The target is an adhesin from Bacillaceae.

Target sequence: MNITNEAKEVLLNAMEENKSEGIRFFLNQGGCCGPQIGVSLDSAQATDKVEEINGVSVAFDTNVITMTDDITLDIQDGGLVLVGVPDSGCC

Starting minibinder sequence: SSFSALAKLIEKMVDVVVGAEPKDVVKAIRKNFSEKEIIKVFRKELKKFSKEEVLKALYKFMRKNLKKKLGGKAEKYALNMQIYLSAELKKAAQ

Backbone model:
Amino acid sequence: MNITNEAKEVLLNAMEENKSEGIRFFLNQGGCCGPQIGVSLDSAQATDKVEEINGVSVAFDTNVITMTDDITLDIQDGGLVLVGVPDSGCC
Amino acid sequence: SSFSALAKLIEKMVDVVVGAEPKDVVKAIRKNFSEKEIIKVFRKELKKFSKEEVLKALYKFMRKNLKKKLGGKAEKYALNMQIYLSAELKKAAQ
């Protein structure tokens, strides 16, 4: 997984404002569209895989580890986006 | 299970947010919704549900409402909203 410098700045500011040590990726059940990746400013859980990526502490729920290998966290139009995630569009 | 208070809050929030640019999502929320009111809604839901359940419901309602209003542009708004609201949920769970 990659984090751009633009996304890093936004994430670090949000983490500092909220006294968070990092971000956490989790899997949300998407129904007919399949699972969807969620992100939060929560602390890592005991079973998470924790990595530091471009200076950002990232915790991966075990259910999401393989889905995040080839994605990029970026900024588009000032909004934080995940690039490389398949969009099913069916829901 | 029914997240009725959360669903209503998120629906109203999305109605406000879609009128703003993606970079201004959090500003629009803060201008129209007090932090205390947001935390109160989260605390109401936390009486019945775990933090993880509330977070997942939050994400689902937010994405559903954003996609309905914005279609393909919803992704540019969703993570900024989720990052902000998950931080408020963390405060509510303390």

All structures and binding outcomes here were computed by a model, and none was measured experimentally.

## Variant 1: positions 59 and 60

The first edits to the binder were tyrosine 59 to tryptophan and lysine 60 to isoleucine, in helix 4. Tyr59 lay against target Asn28 and Gly38 and hydrogen-bonded to the Ile37 backbone, while Lys60 grazed Asn28. Predicted binding was about the same, so the start remained the working design. Trp59 kept only target Asn28, while Ile60 met Asn28 and Gly30, perhaps offsetting the loss.

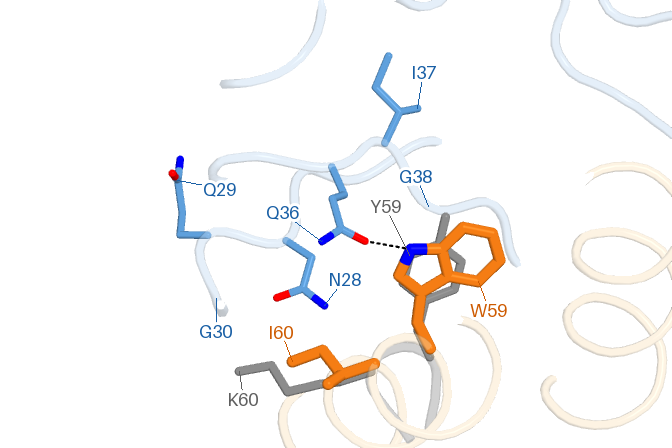
Tyrosine 59 to tryptophan and lysine 60 to isoleucine, with old side chains gray, new ones orange, and target residues including Asn28, Gly30 and Ile37 blue. Only one of the repeated predictions is pictured each time, with dashes for its possible hydrogen bonds; the description keeps to bonds found in a majority of the models.

## Variant 2: position 91

Lysine 91 to leucine replaced a helix 5 residue that brushed target Asn18. The variant scored level with the working design and was set aside. Leu91 made no lasting contact, suggesting a peripheral position.

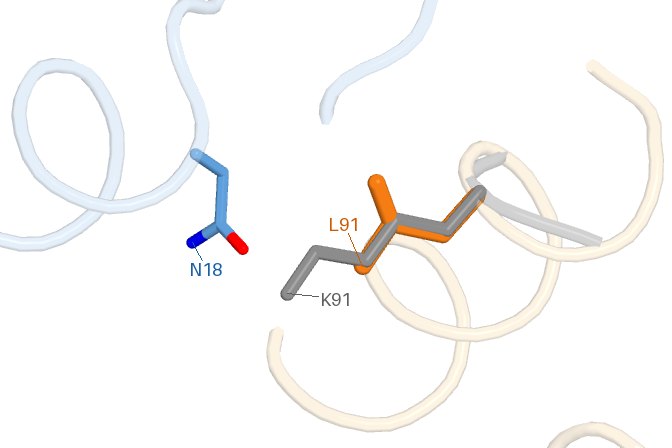
Lysine 91 to leucine, near target Asn18.

## Variant 3: positions 52 and 56

Helix 4 received glutamate 52 to tyrosine and lysine 56 to threonine. Glu52 had no stable partner, and Lys56 rested on target Asn28. The modelled interaction hardly changed, and neither edit was kept. Tyr52 only skimmed target Leu27 and Gln29, as Thr56 did Asn28, probably too lightly to matter.

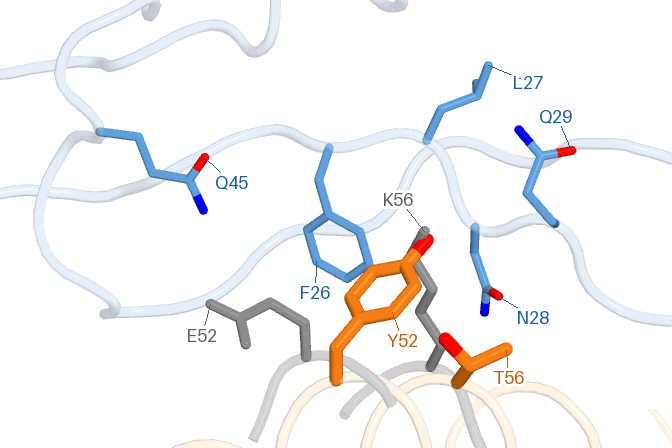
Glutamate 52 to tyrosine and lysine 56 to threonine, beside target Leu27, Asn28 and Gln29.

## Variant 4: positions 22 and 87

Proline 22 to tyrosine altered a loop residue touching target Asp77, and alanine 87 to tyrosine a helix 5 residue touching target Asn18. The pair was predicted to weaken binding and was dropped. The model could not place this binder reliably, so crowding by the larger rings is only a guess.

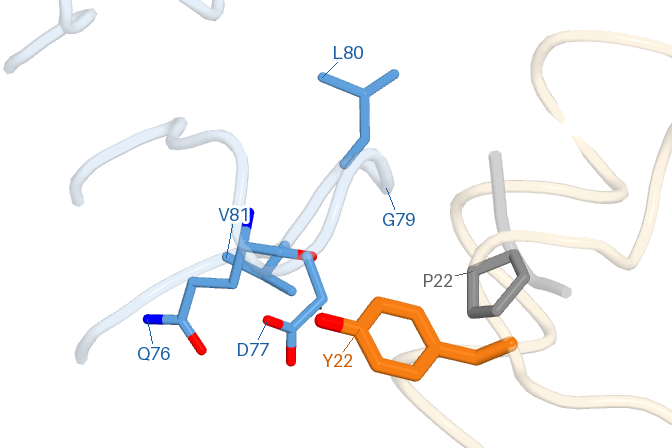
Proline 22 to tyrosine, near target Gln76 and Asp77.

## Variant 5: position 82

Glutamine 82 to methionine changed a helix 5 residue that touched target Val39 and hydrogen-bonded to its backbone. The modelled interaction got stronger, and this became the working design. Met82 traded those contacts for target Phe26. Binder Tyr59 also settled against target Phe26 and Ile37, and binder Lys56 gained a backbone hydrogen bond to Asn28. A flexible, nonpolar side chain probably suited the aromatic ring better than an amide did.

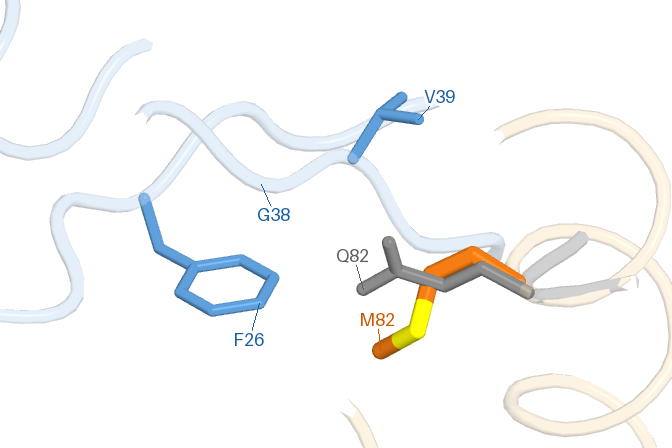
Glutamine 82 to methionine, with target Phe26, Gly38 and Val39.

## Variant 6: positions 79 and 87

Leucine 79 to asparagine came with alanine 87 to glycine, both in helix 5. Leu79 contacted target Val39, Leu80, Val81 and Leu82, and Ala87 contacted target Asn18 and Leu41. Predicted binding was stronger, and both edits were carried forward.

Asn79 stayed against target Val39 and Leu80 and hydrogen-bonded to the Leu80 backbone, while Gly87 barely reached its neighbours. Binder Glu75 picked up target Val81 and a hydrogen bond to the Leu82 backbone. Satisfying exposed backbone groups may explain the gain, though neither edit was tested alone.

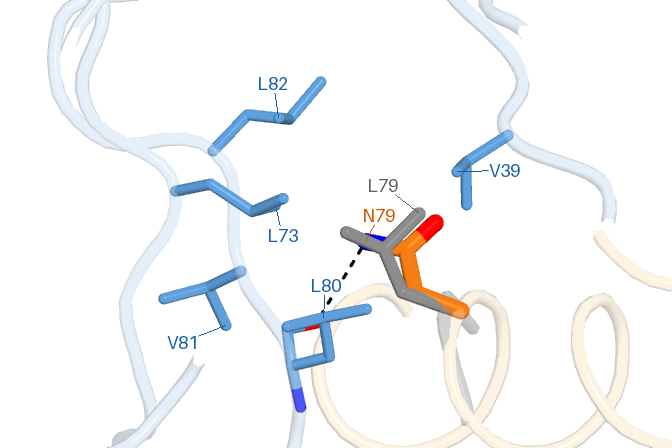
Leucine 79 to asparagine, with target Val39, Leu80, Val81 and Leu82.

## Variant 7: positions 55 and 75

The edits were leucine 55 to phenylalanine and glutamate 75 to serine. Leu55, in helix 4, sat on target Phe26 and Ser40, while Glu75, in helix 5, held target Val81 and the Leu82 backbone. This variant scored far below the working design. Phe55 kept the same partners, but Ser75 only grazed target Asp87, and binder Tyr59 lost its hydrogen bond to target Ile37. The bulkier ring may have displaced helix 4, although the serine could also have contributed.

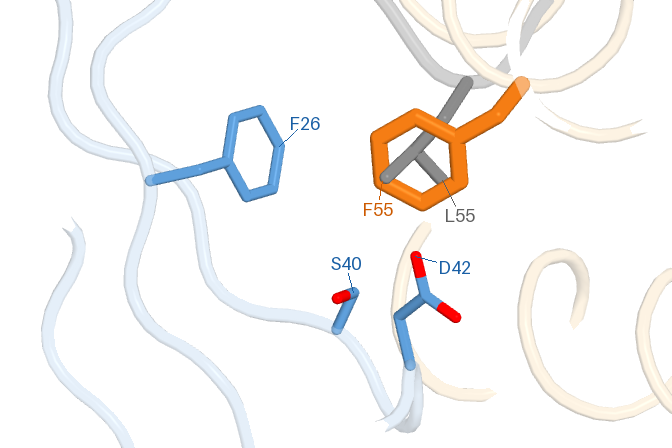
Leucine 55 to phenylalanine, with target Phe26, Ser40 and Asp42.

## Variant 8: positions 67 and 79

Lysine 67 to leucine, in helix 4, accompanied asparagine 79 to phenylalanine. Lys67 touched target Cys91, and Asn79 bonded to the target's Leu80 backbone. The result was expected to be a weaker binder and was discarded. Leu67 only brushed target Gly89. Phe79 reached target Val39, Leu73, Leu80 and Leu82, but the added packing may not have repaid the lost hydrogen bond.

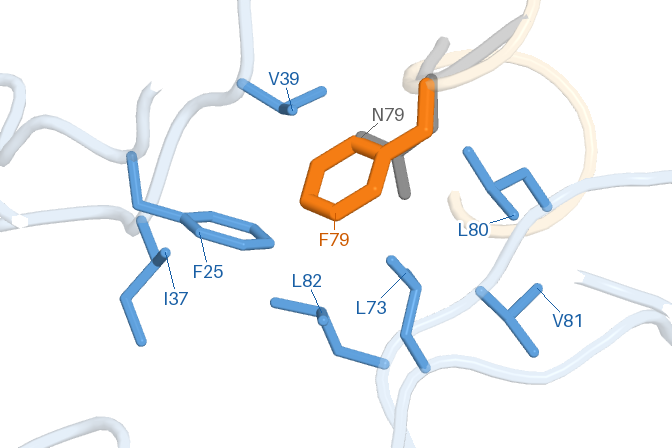
Asparagine 79 to phenylalanine, among target Val39, Leu73, Leu80 and Leu82.

## Variant 9: positions 76 and 79

Helix 5 received lysine 76 to glutamate and asparagine 79 to leucine. Lys76 formed a salt bridge with target Asp77 and touched Val81, and Asn79 bonded to target Leu80. Predicted binding was much weaker, and both edits were dropped. Glu76 put a negative charge beside target Asp77, Leu79 could not make the backbone bond, and binder Glu75 lost its contacts. Repulsion probably compounded the missing hydrogen bonds.

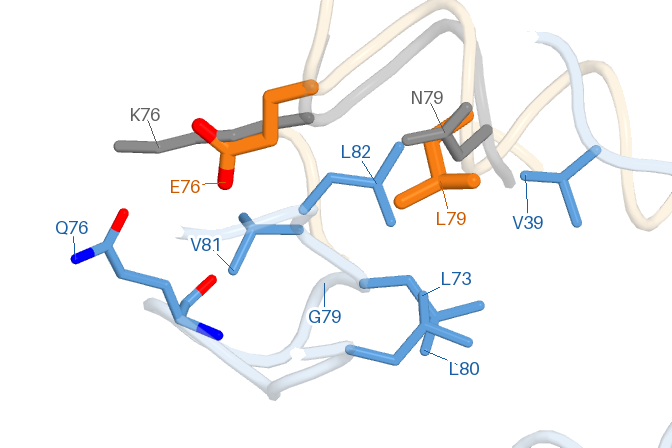
Lysine 76 to glutamate and asparagine 79 to leucine, with target Val39, Leu80 and Val81.

## Variant 10: position 88

Glutamate 88 to leucine changed a helix 5 residue in glancing contact with target Asn18. Predicted binding held steady, and the working design stood. Leu88 found no regular partner, so it probably buried little surface.

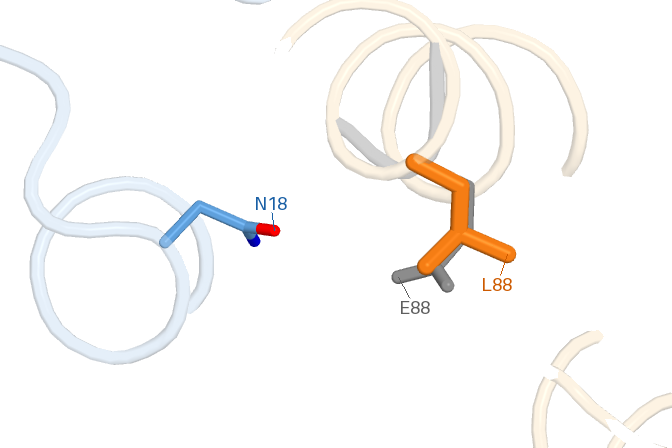
Glutamate 88 to leucine, near target Asn18.

## Variant 11: position 56

Lysine 56 to aspartate reversed a charge lying against target Phe26 and Asn28. The variant scored about the same and was not adopted. Asp56 hydrogen-bonded to target Asn28 through both backbone and side chain, apparently an even trade for the packing.

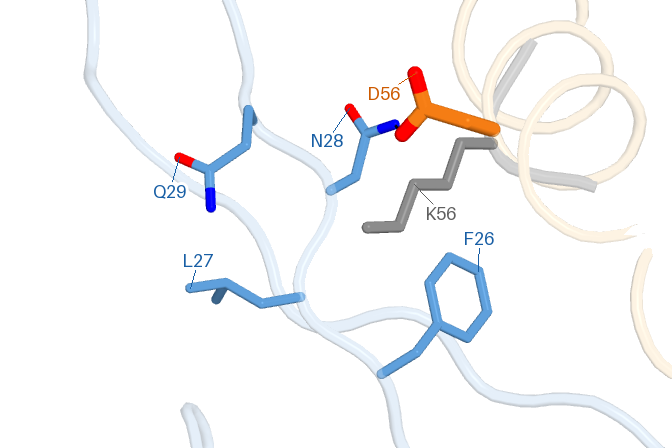
Lysine 56 to aspartate, with target Phe26 and Asn28.

## Variant 12: positions 26 and 55

Valine 26 to threonine, in helix 2, was paired with leucine 55 to lysine. Val26 had no consistent target contact, while Leu55 covered target Phe26 and Ser40. The modelled interaction stayed similar, and neither edit was kept. Thr26 remained unengaged. Lys55 retained target Phe26 and formed a salt bridge with Asp42 but approached Arg24, so attraction and repulsion may have cancelled.

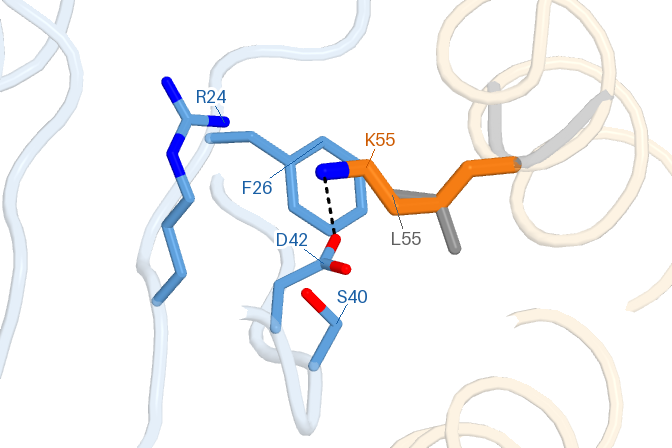
Leucine 55 to lysine, with target Arg24, Phe26 and Asp42.

## Variant 13: positions 55 and 67

Leucine 55 to valine shortened the residue on target Phe26 and Ser40, and lysine 67 to glutamine neutralized the one on target Cys91. Predicted binding was essentially unchanged, as was the working design. Val55 kept target Phe26, perhaps its more important partner, and Gln67 added a hydrogen bond to the target's Cys91 backbone. Neither edit was retained.

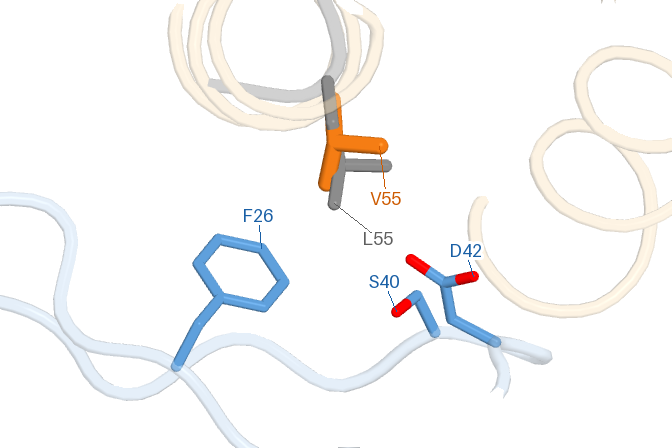
Leucine 55 to valine, with target Phe26 and Ser40.

## Variant 14: position 30

Arginine 30 to lysine changed the helix 2 residue paired with target Glu17. It scored on a par with the working design and was left out. Lys30 preserved the salt bridge, suggesting that either positive side chain served.

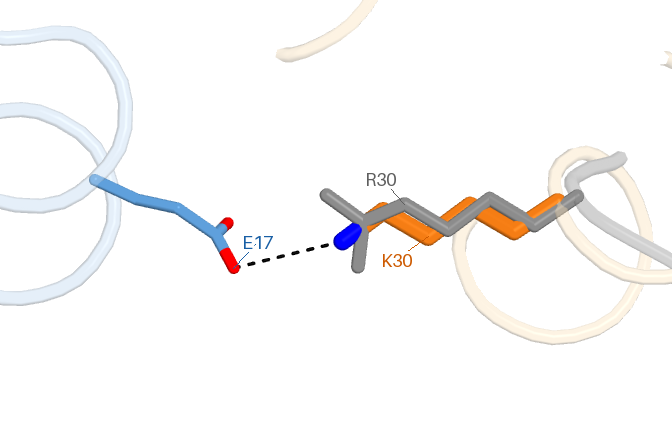
Arginine 30 to lysine, with target Glu17.

## Variant 15: position 51

Lysine 51 to tyrosine replaced the helix 4 residue that formed a salt bridge with target Asp42. The variant was expected to bind about equally well and was not kept. Tyr51 leaned on the same aspartate and hydrogen-bonded to it, plausibly standing in for the charge pair.

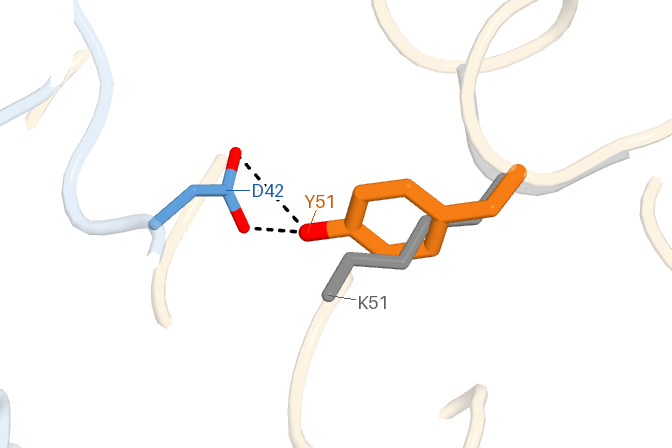
Lysine 51 to tyrosine, with target Asp42.

## Variant 16: positions 60 and 83

Lysine 60 to methionine came with isoleucine 83 to tryptophan. Lys60 grazed target Asn28, while Ile83, in helix 5, nestled among target Leu11, Val39, Ser40 and Leu41. The modelled interaction got far weaker, and the pair was rejected. Met60 still only grazed its neighbour. Trp83 additionally reached target Ala14, Ile23 and Leu80, but binder Asn79 lost target Val39, and binder Asn80 lost its bond to the Gly78 backbone. The large ring probably wedged the helix away from the target.

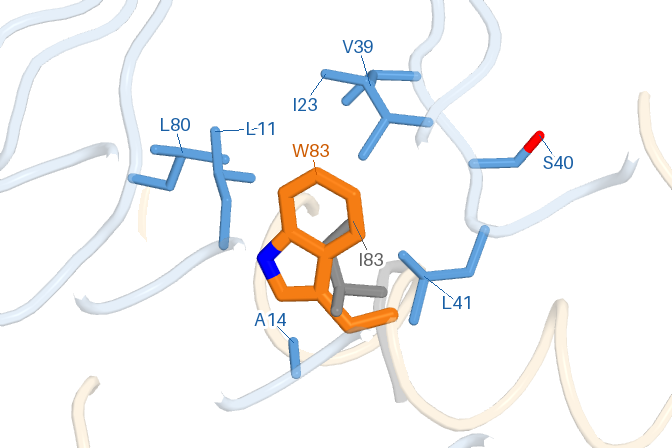
Isoleucine 83 to tryptophan, among target Leu11, Ala14, Ile23, Val39 and Leu41.

## Variant 17: position 83

Isoleucine 83 to valine trimmed the side chain in that same pocket. Predicted binding changed little, and isoleucine stayed. Val83 contacted only target Leu41, suggesting that the pocket tolerated slight underfilling.

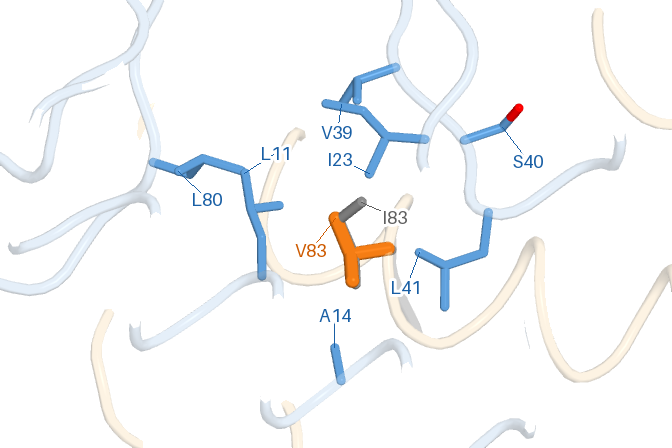
Isoleucine 83 to valine, among target Leu11, Val39 and Leu41.

## Variant 18: positions 76 and 87

Lysine 76 to glutamine was combined with glycine 87 to alanine. Lys76 engaged target Asp77 and Val81, and Gly87 skimmed target Asn18 and Leu41. The pair scored about even with the working design and was not retained. Gln76 lay on target Gly79 and Val81, and Ala87 on target Asn18. The salt bridge therefore appeared dispensable in this combination.

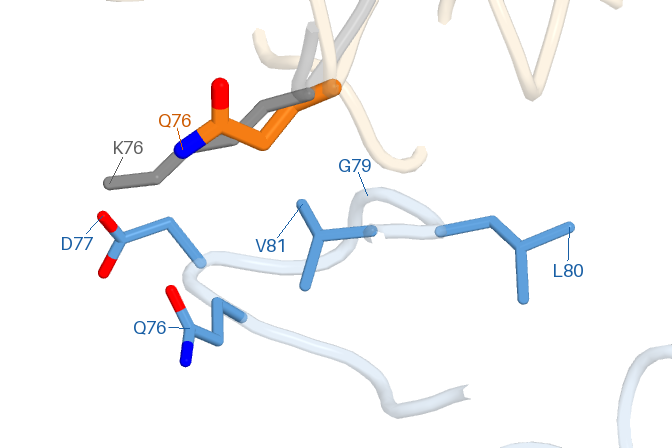
Lysine 76 to glutamine, with target Asp77, Gly79 and Val81.

## Variant 19: positions 49 and 75

The edits were phenylalanine 49 to glycine and glutamate 75 to lysine. Phe49, in a loop, had no persistent target contact, while Glu75 held target Val81 and the Leu82 backbone. Together they were predicted to strengthen binding, and both were kept. Gly49 stayed unengaged, Lys75 only brushed target Leu80 and Val81, and binder Asn80 gained contact with target Gly79. These contacts did not explain the improvement.

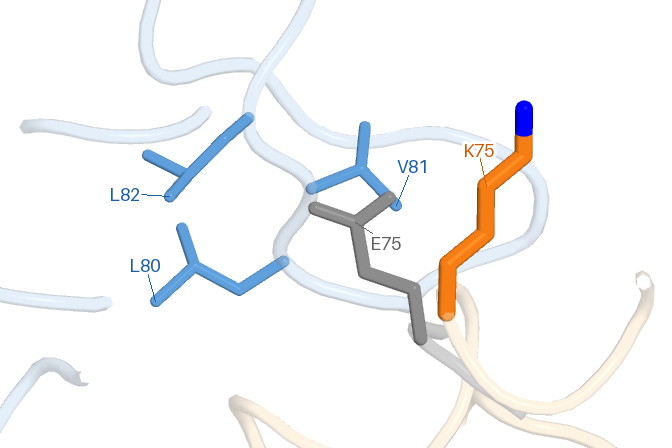
Glutamate 75 to lysine, with target Leu80, Val81 and Leu82.

## The final design

Variant 19 was the best overall and scored far above the start, with a confidently predicted interface. It carried phenylalanine 49 to glycine, glutamate 75 to lysine, leucine 79 to asparagine, glutamine 82 to methionine and alanine 87 to glycine.

Final sequence: SSFSALAKLIEKMVDVVVGAEPKDVVKAIRKNFSEKEIIKVFRKELKKGSKEEVLKALYKFMRKNLKKKLGGKAKKYANNMMIYLSGELKKAAQ

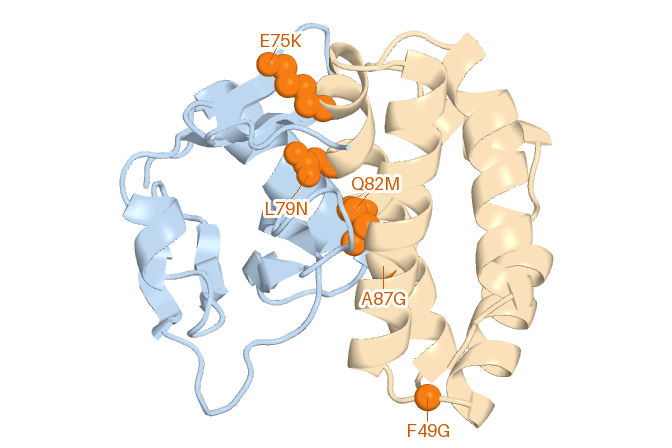
The final complex, with the target pale blue, the binder pale orange, and side chains that differ from the start as orange spheres.

## What the predictions favored

Binder helices 4 and 5 carried most of the interface. Around target Phe26, the predictions favored nonpolar packing from Leu55, Tyr59 and Met82, and the methionine was the only gain isolated by a single edit. They also favored polar side chains that bonded to the target's backbone: binder Tyr59 to Ile37, Asn79 to Leu80, Asn80 to Gly78 and Leu80, and Ser86 to Leu41. Binder position 83 suited a modest branched side chain, either isoleucine or valine.

Binder Arg30, Lys51 and Lys76 faced target Glu17, Asp42 and Asp77, although neutral polar replacements were tolerated at 51 and 76. Binder Gly49, Lys75 and Gly87 arrived in favorable pairs, with their individual effects unresolved.

The predictions disfavored variants with large aromatics at binder positions 55 or 83, hydrophobic replacements for Asn79, a negative charge at 76, or tyrosines at both 22 and 87. Each of these warnings rests on paired edits. More contacts alone did not ensure stronger predicted binding, and all three of the largest losses gave up a hydrogen bond to the target's backbone.